Mutating a nanobody against a Hyphomicrobiales head-tail adaptor protein

The target, a head-tail adaptor protein from Hyphomicrobiales: MRRSFNDPGWLDARLTLEVPSEAADGQGGATRDWVSVAGLWGAVHPVSVRPGEEAAVANATLTHRVTIRARDDVLRGMRFSWRGRVLAIEAVSDPDESGAYLDCMCREMAP

The starting nanobody, numbered sequentially along the chain: QVQLVESGGGLAKPGGSLRLSCVATGTSVKGNSVGWYRQAPGKDRELVAEIFRGGETMYADSVKGRFTISRDDAKNAVYLQMSDLKSEDTAVYYCNIKELIRSAGGVYVDIYWGQGTRVTVSS

Folding the sequences together gives this model.
């Protein structure tokens, strides 16, 4: 039990959702920063290949599947920050359950 | 032509309360992430509280349990209720709106800031 907070059980990874922005630095240049737009809970699983299936390289860039509660503001081009790691969101799907969850297919990037 | 106007700052004593307001024109509070930041003299601007687009809130550890962010979409306004004020809360407080932009080239945010309202907490 988390001492004074929610304990969502299977969604046990604390994630930060980040989106790029361009910020003027006051010197005539522009820098691209990543801006935190949400803190959320999710389940982080490595991408795996089913036993017996030929090892395909087609999704070699995807490293993780991140499952979160359904919401309308998690999009391709955003990224998760998780335990100092960066997971770029490459695709978002709405599982055919109750609309309760989203699966985000992610590629791990250098921070 | 986006404008954010903060109000409600002023002088307070330790343990006191203030309510900050931020009214937006030229963009909407509804559908965007909105937040309060503060900047003390000689320090960087830091997050105080935020309401994300999905309704989730986030607070700086230093203000949890003392400050409450809220919004009123009909008035196009964001509020910060500040209670149990401490001298460390002295700063200029800014509201912001983060507007999510979806384009063919990708997704990014535009950030709009207000002018700030000063809060001074002293005995």
């Amino acid at each position: 039990m988390r001492r004074s907070f929610n304990d969502p059980g299977w969604l046990d990874a604390r994630l930060t959702l980040e989106v790029p922005s361009e910020a003027a630095d006051g010197q005539g240049g522009a820098t691209r920063d990543w801006v935190s737009v949400a803190g959320l809970w999710g389940a982080v699983h490595p991408v795996s290949v089913r036993p017996g299936e030929e090892a395909a390289v087609a999704n070699a860039t995807l490293t993780h599947r991140v499952t979160i509660r359904a919401r309308d503001d998690v999009l391709r081009g955003m990224r998760f920050s998780w335990r100092g790691r960066v997971l770029a969101i490459e695709a978002v799907s709405d599982p055919d359950e109750s609309g309760a969850y989203l699966d985000c297919m992610c590629r791990e990037m250098a921070p | 032509q986006v404008q954010l106007v903060e109000s409600g700052g002023g002088l307070a004593k330790p343990g006191g309360s203030l309510r900050l307001s931020c009214v937006a024109t030229g963009t909407s509070v509804k559908g965007n992430s909105v937040g309060w930041y503060r900047q003390a003299p000689g320090k960087d601007r830091e997050l105080v509280a935020e309401i994300f687009r999905g309704g989730e809130t986030m607070y700086a550890d230093s203000v949890k349990g003392r400050f409450t962010i809220s919004r009123d979409d009909a008035k196009n306004a964001v509020y910060l209720q500040m209670s149990d004020l401490k001298s460390e809360d002295t700063a200029v407080y800014y509201c912001n709106i983060k507007e999510l932009i979806r384009s063919a080239g990708g997704v990014y945010v535009d950030i709009y800031w207000g002018q700030g309202t000063r809060v001074t907490v002293s005995s």

All structures and effects on binding here are computed, not measured, and reflect how a structure prediction model rates the interface.

The first trial combines R102I and V109A in CDR3, and the pair is predicted to be helpful. I102 gives up the arginine's hydrogen bond to the backbone of target D72 but stays against L75, a natural hydrophobic partner. A109 loses the valine's contacts with target V19, S21 and V35, while its backbone, already hydrogen-bonded to that of P20, now also pairs with E22. Elsewhere, binder F52 reaches target G39, and binder K98 hydrogen-bonds to the backbone of S36. A smaller residue at 109 may let the chains lie closer, though the credit cannot be divided. Both mutations enter the parent sequence.

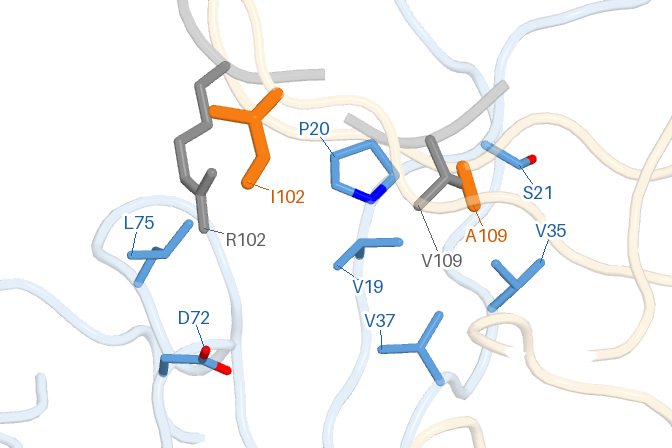
R102I and V109A near target V19, P20, V35, D72 and L75, with old side chains gray, new ones orange and target residues blue. Throughout, dashed lines are the polar contacts of just the one model drawn; only those that persist from model to model count as bonds in the text.

K98N, at the base of CDR3, comes out behind in the prediction. Asparagine still touches target V35 but is probably too short to reach the backbone of S36 as lysine does. The hydrogen bond from binder S33 to the backbone of target V37 also disappears. K98 stays.

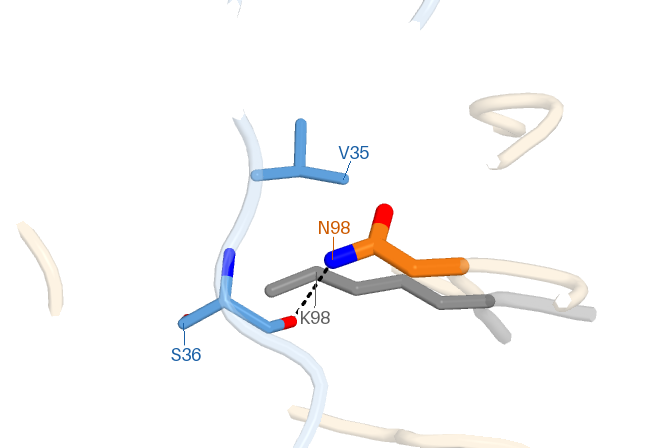
K98N beside target V35 and S36.

The next trial, A109F, is predicted to be very harmful. The model cannot place this variant on the target with confidence, so there are no new contacts to read. The alanine's backbone lies directly against target P20 and E22, and a phenyl ring probably cannot fit without pushing the chains apart.

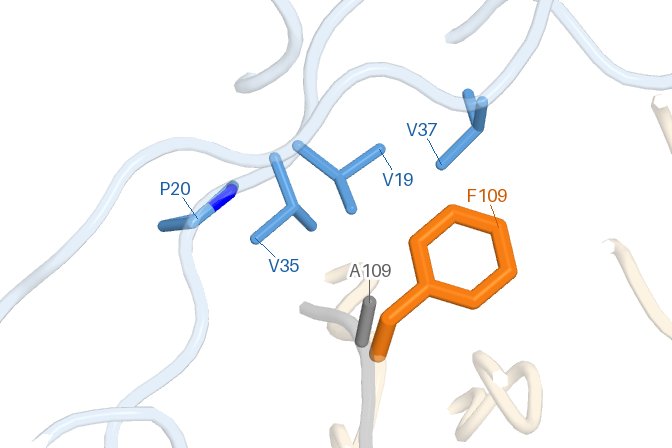
A109F with target V19, P20, V35 and V37.

Together, S33L and V34M in CDR1 and R53S in CDR2 fall far behind in the prediction, with no reliable binding pose. In the parent sequence, S33 hydrogen-bonds to the backbone of target V37 and R53 forms a salt bridge with D73, while V34 makes no steady contact. Leucine cannot donate that side-chain hydrogen bond and serine has no charge, but the trial does not tell us which change matters.

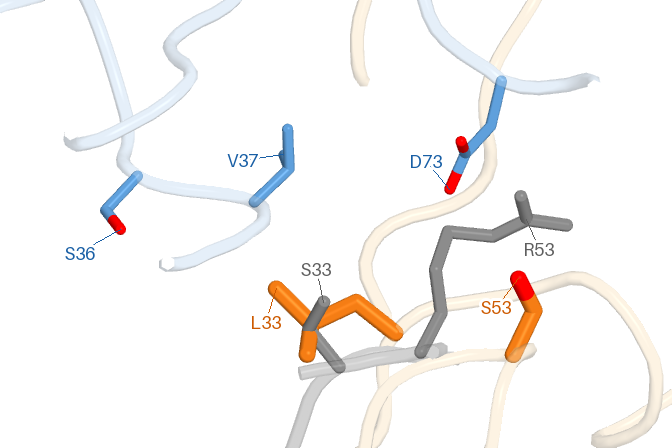
S33L and R53S near target S36, V37 and D73.

Pairing L100N with Y108F in CDR3 is predicted to be strongly harmful, and the placement of the nanobody is again uncertain. L100 normally rests on target V19 and M78, and Y108 on P20 and E22. I suspect the polar asparagine, a poor match for that hydrophobic patch, although loss of the tyrosine hydroxyl could contribute.

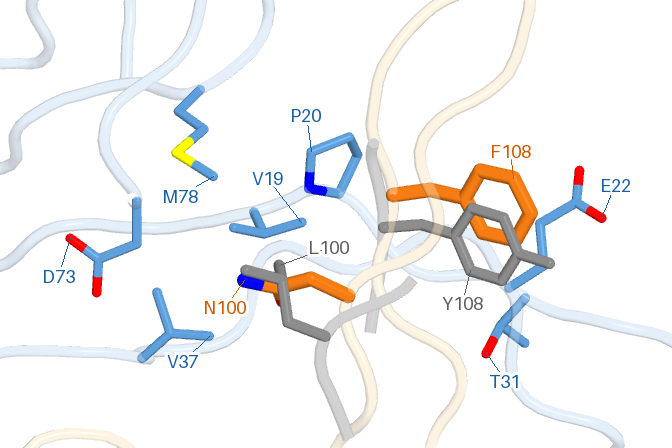
L100N and Y108F with target V19, P20, E22 and M78.

D110W, also in CDR3, is predicted to be harmless, with no clear gain. The aspartate only grazes target E22, whereas tryptophan lies against both E22 and A24. There is evidently room for a large side chain, but the extra contact brings no apparent benefit, and the parent sequence keeps D110.

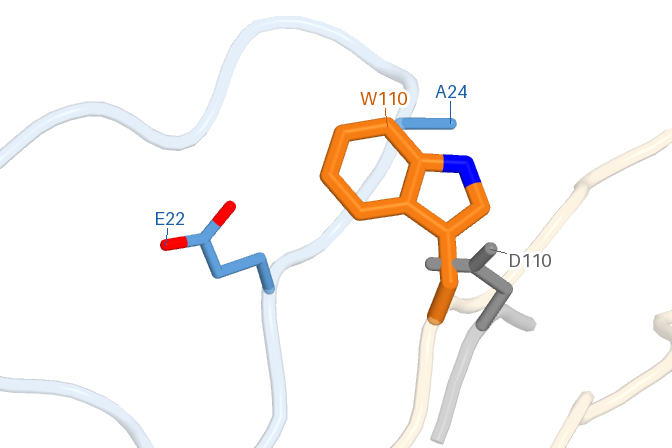
D110W beside target E22 and A24.

A trial of F52M in CDR2 with V107T and Y108P in CDR3 comes out far behind in the prediction and yields no trustworthy pose. It removes the ring lying along target S36 to G39, puts a hydroxyl into the contact with G77 and M78, and replaces the tyrosine against P20 and E22. Proline might also distort the backbone next to binder A109. Any of these could be responsible.

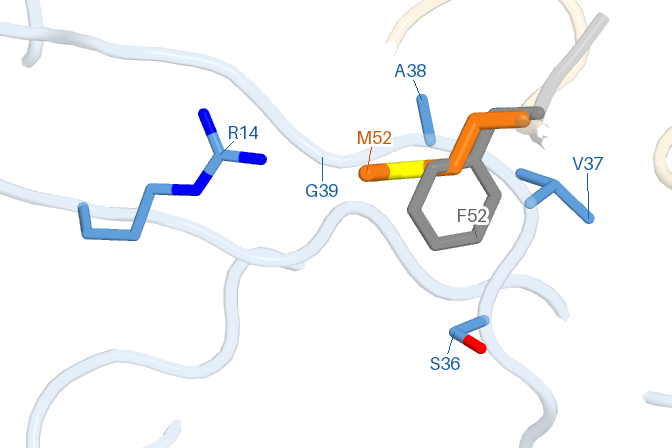
F52M, with the variant laid onto the earlier design's pose, near target S36, V37, A38 and G39.

On its own, A109G is predicted to be harmful. Glycine keeps the backbone hydrogen bond with target P20 and makes one to S21, but loses the pairing with E22. Its flexibility may leave this stretch of CDR3 less well ordered. Taken with the phenylalanine result, this suggests that alanine is small enough to fit while still steadying the backbone.

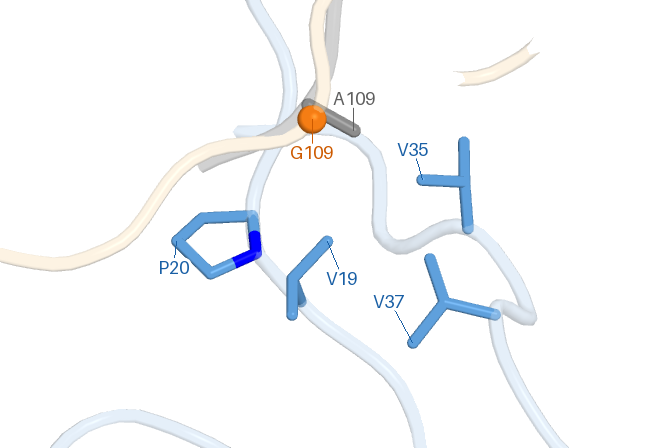
A109G with target V19, P20, V35 and V37.

E50N and F52L in CDR2, combined with Y108A, come out behind in the prediction. Position 50 loses a marginal contact with target S36. L52 covers V37 and A38 but no longer S36 or G39, and A108 retains P20 without E22. Binder R53 gains a backbone hydrogen bond with target V37, while binder S33 and K98 lose their hydrogen bonds to the same strand. The smaller side chains seem to leave a thinner interface overall.

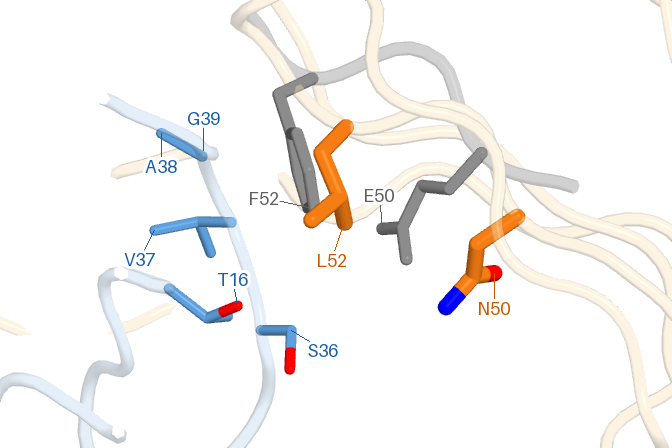
E50N and F52L along target S36, V37, A38 and G39.

The combination of S33A, F52Y and L100M is predicted to be harmless, finishing about level with the parent sequence. A33 loses the hydrogen bond and only brushes target S36 and V37. Y52 still spans S36 to A38, though not G39, and M100 keeps M78 but not V19. Preserving an aromatic ring at 52 and a hydrophobic chain at 100 may be enough, and the serine hydroxyl looks dispensable in this setting. None of these mutations is kept.

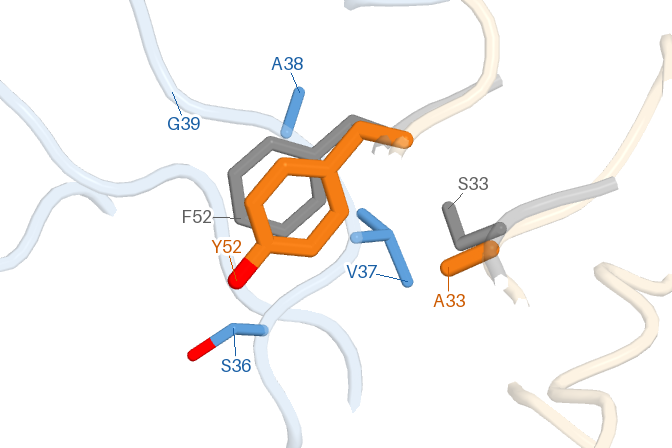
S33A and F52Y along target S36, V37, A38 and G39.

In CDR2, G54W comes out level in the prediction. Glycine has no steady contact, while tryptophan leans on target D73 and hydrogen-bonds to it. Binder E50 also gains a hydrogen bond to target S36. These additions do not explain the unchanged outcome, and G54 stays.

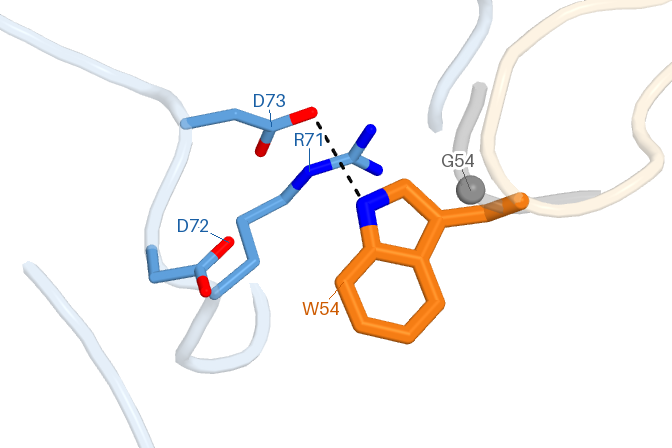
G54W near target R71, D72 and D73.

Reversing a CDR3 charge with D110R is predicted to be helpful. In place of an aspartate that scarcely reaches target E22, arginine lies along the glutamate and forms a salt bridge with it. Tryptophan also contacted E22 and removed the negative charge without a gain, so the positive charge is the likely reason. R110 joins the parent sequence.

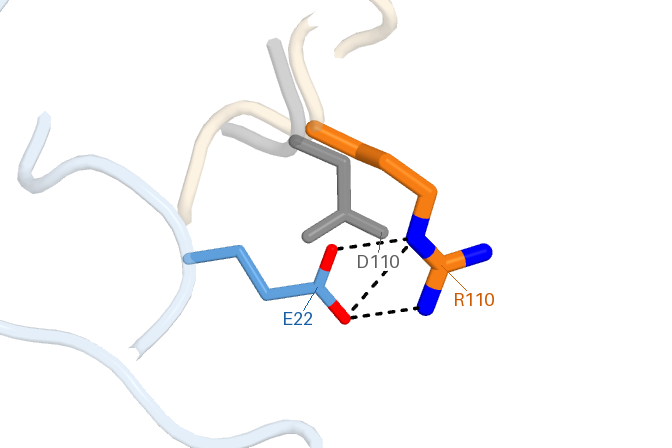
D110R beside target E22.

K30R in CDR1 is predicted to be harmless. Neither side chain makes steady contact with the target and the charge is conserved, so there is little for the interface to register. The lysine is retained.

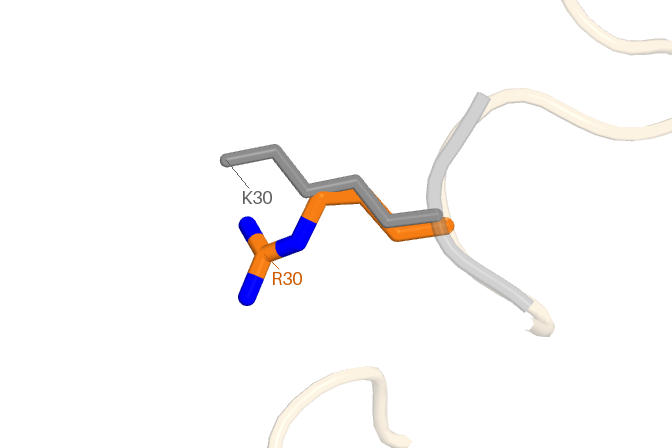
K30R, with no target residue close enough to be drawn.

N32A and S33V in CDR1, together with V107P in CDR3, come out ahead in the prediction. Position 32 has no steady contact before or after. V33 trades the serine's hydrogen bond for hydrophobic contact with target V37, and P107 sits against G77 and M78 as valine did, perhaps stiffening the loop. Binder R53 now touches V37 and pairs with its backbone. Meanwhile, binder F52 loses target G39, I111 loses V35, and K98 loses its hydrogen bond to S36, which is therefore not essential in every setting. No single mutation can be credited, and all three pass into the parent sequence.

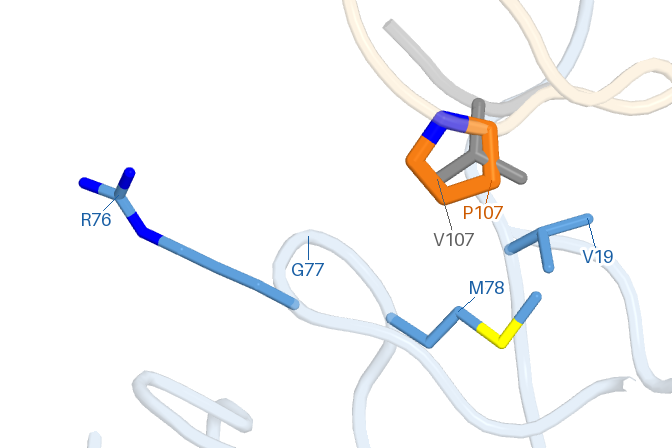
V107P near target V19, R76, G77 and M78.

Changing CDR3 with K98T, L100F and P107E is predicted to be severely harmful. No dependable pose emerges. In the parent sequence these positions meet a largely nonpolar surface: target V35 for K98, V19 and M78 for L100, and G77 and M78 for P107. A shorter side chain, a bulkier one and a new negative charge could each disturb that fit.

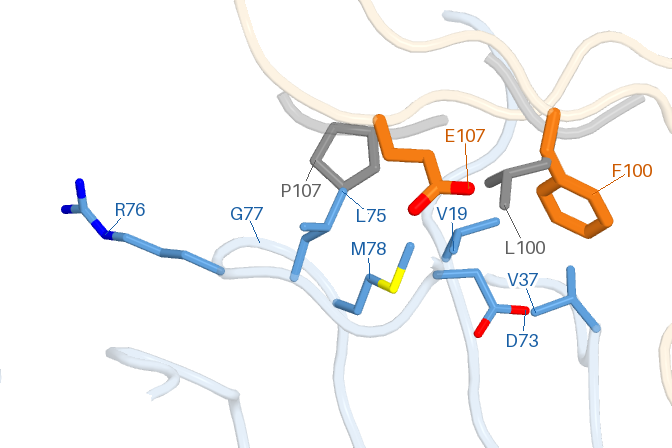
L100F and P107E, with the variant laid onto the earlier design's pose, near target V19, G77 and M78.

L100K with Y108R lands far behind in the prediction. K100 leaves target V19 and M78 and makes only a glancing contact with D73. R108 keeps P20 but loses E22 and comes close to target R32, a like charge. Binder R53 loses its backbone pairing with V37 and its packing against V37 and D73, and the contacts gained by binder F52, K98 and P107 do not compensate. Both new charges look poorly placed.

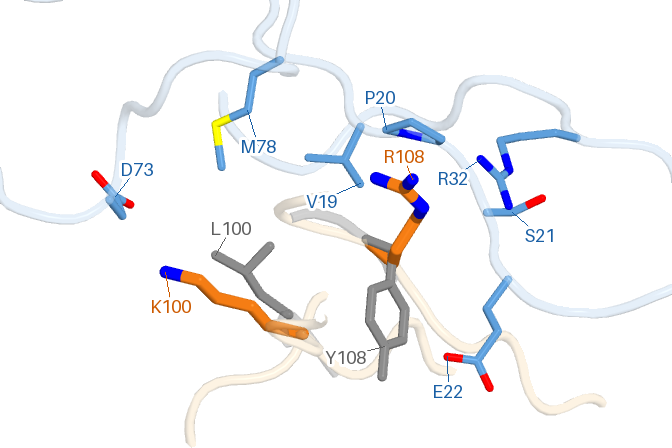
L100K and Y108R with target V19, P20, E22, R32, D73 and M78.

The trial of E56D in CDR2 with L100F and P107S is predicted to be harmful. D56 preserves the salt bridge with target R14, F100 keeps V19 and M78 while adding D73, and binder A109 picks up target V35. S107, however, loses G77 and only skims V19, P20, L75 and M78. That makes the serine a plausible culprit, but phenylalanine at 100 has now appeared in two losing combinations and cannot be cleared.

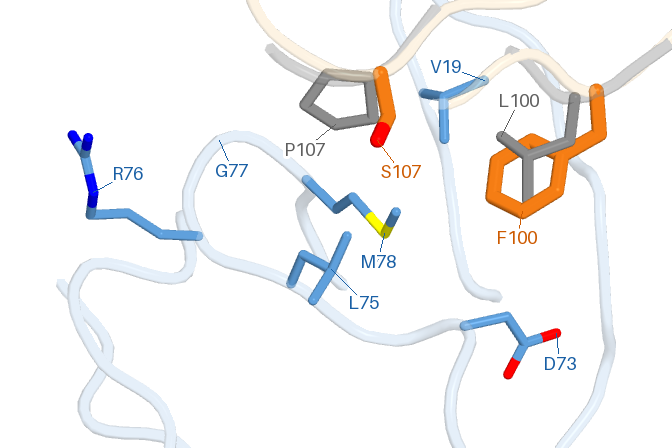
L100F and P107S near target V19, D73, L75, G77 and M78.

The single mutation V33L is predicted to be very harmful. Leucine still contacts target V37, but binder F52 loses S36 and, over in CDR3, Y108 loses P20. The longer side chain probably shifts the way the whole nanobody sits. Leucine was also present in the unfavorable S33L combination, whereas serine, alanine and valine all appear compatible, which points to a size limit.

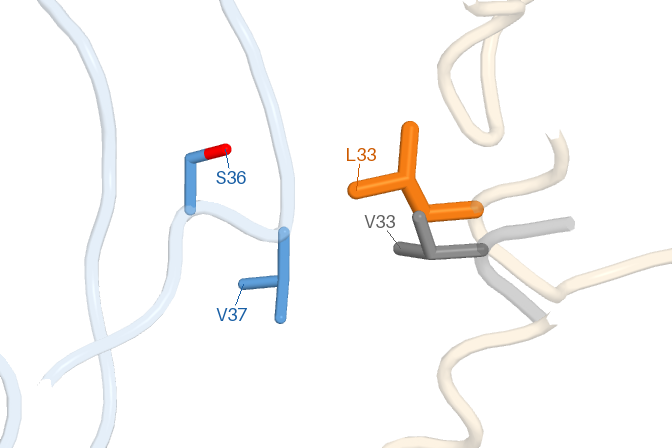
V33L beside target S36 and V37.

L100I paired with R110D comes out behind in the prediction. I100 contacts target V37 instead of V19 and M78. D110 gives up the salt bridge with E22 and is left grazing A23, and binder R53 no longer lies against target V37 or D73. Undoing the helpful D110R probably accounts for some of the loss, so the cost of isoleucine itself is uncertain.

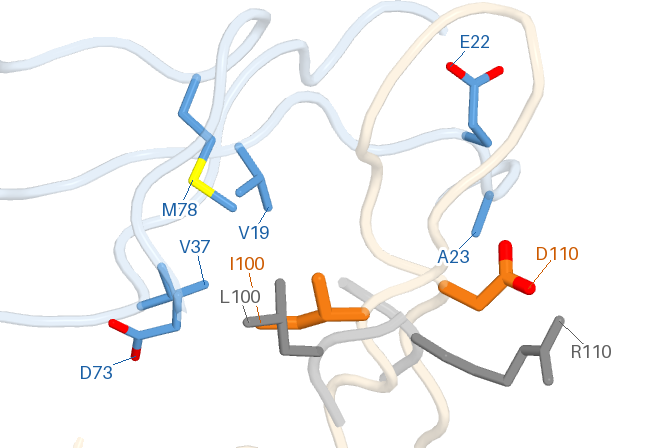
L100I and R110D with target V19, E22, A23, V37 and M78.

The best design carries N32A, S33V, R102I, V107P, V109A and D110R. It comes out far ahead of the starting nanobody in the prediction, with a confidently modelled interface.

Its sequence: QVQLVESGGGLAKPGGSLRLSCVATGTSVKGAVVGWYRQAPGKDRELVAEIFRGGETMYADSVKGRFTISRDDAKNAVYLQMSDLKSEDTAVYYCNIKELIISAGGPYARIYWGQGTRVTVSS

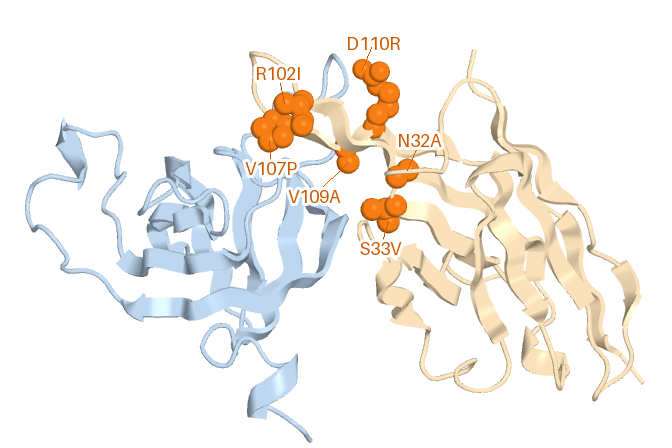
The whole final complex, with the target pale blue, the binder pale orange and side chains that differ from the start as orange spheres.

The predictions favor a binder that covers this target's hydrophobic surface with closely fitting side chains. In CDR3, L100 meets target V19 and M78, I102 meets L75, and P107 meets G77 and M78. Y108 lies against target P20 and E22, and alanine at 109 suits the backbone pairing with those same residues. Along the target strand from V35 to G39, the preferred arrangement is a long lysine at binder 98, a compact residue such as valine at 33 and an aromatic ring at 52, with the backbone of R53 bonded to target V37.

Around this core, the favored charges complement the target's. The clearest case is binder R110 against target E22. Binder R53 with target D73 and binder E56 with target R14 follow the same pattern, though neither is tested alone.

The predictions argue against leucine at binder position 33, phenylalanine or glycine at 109, and asparagine at 98. With less certainty, since the evidence comes from combined mutations, they also disfavor polar or charged residues at 100 and 107, replacement of Y108, and loss of the ring at 52. Tryptophan at 54 or 110 adds contact but no predicted benefit.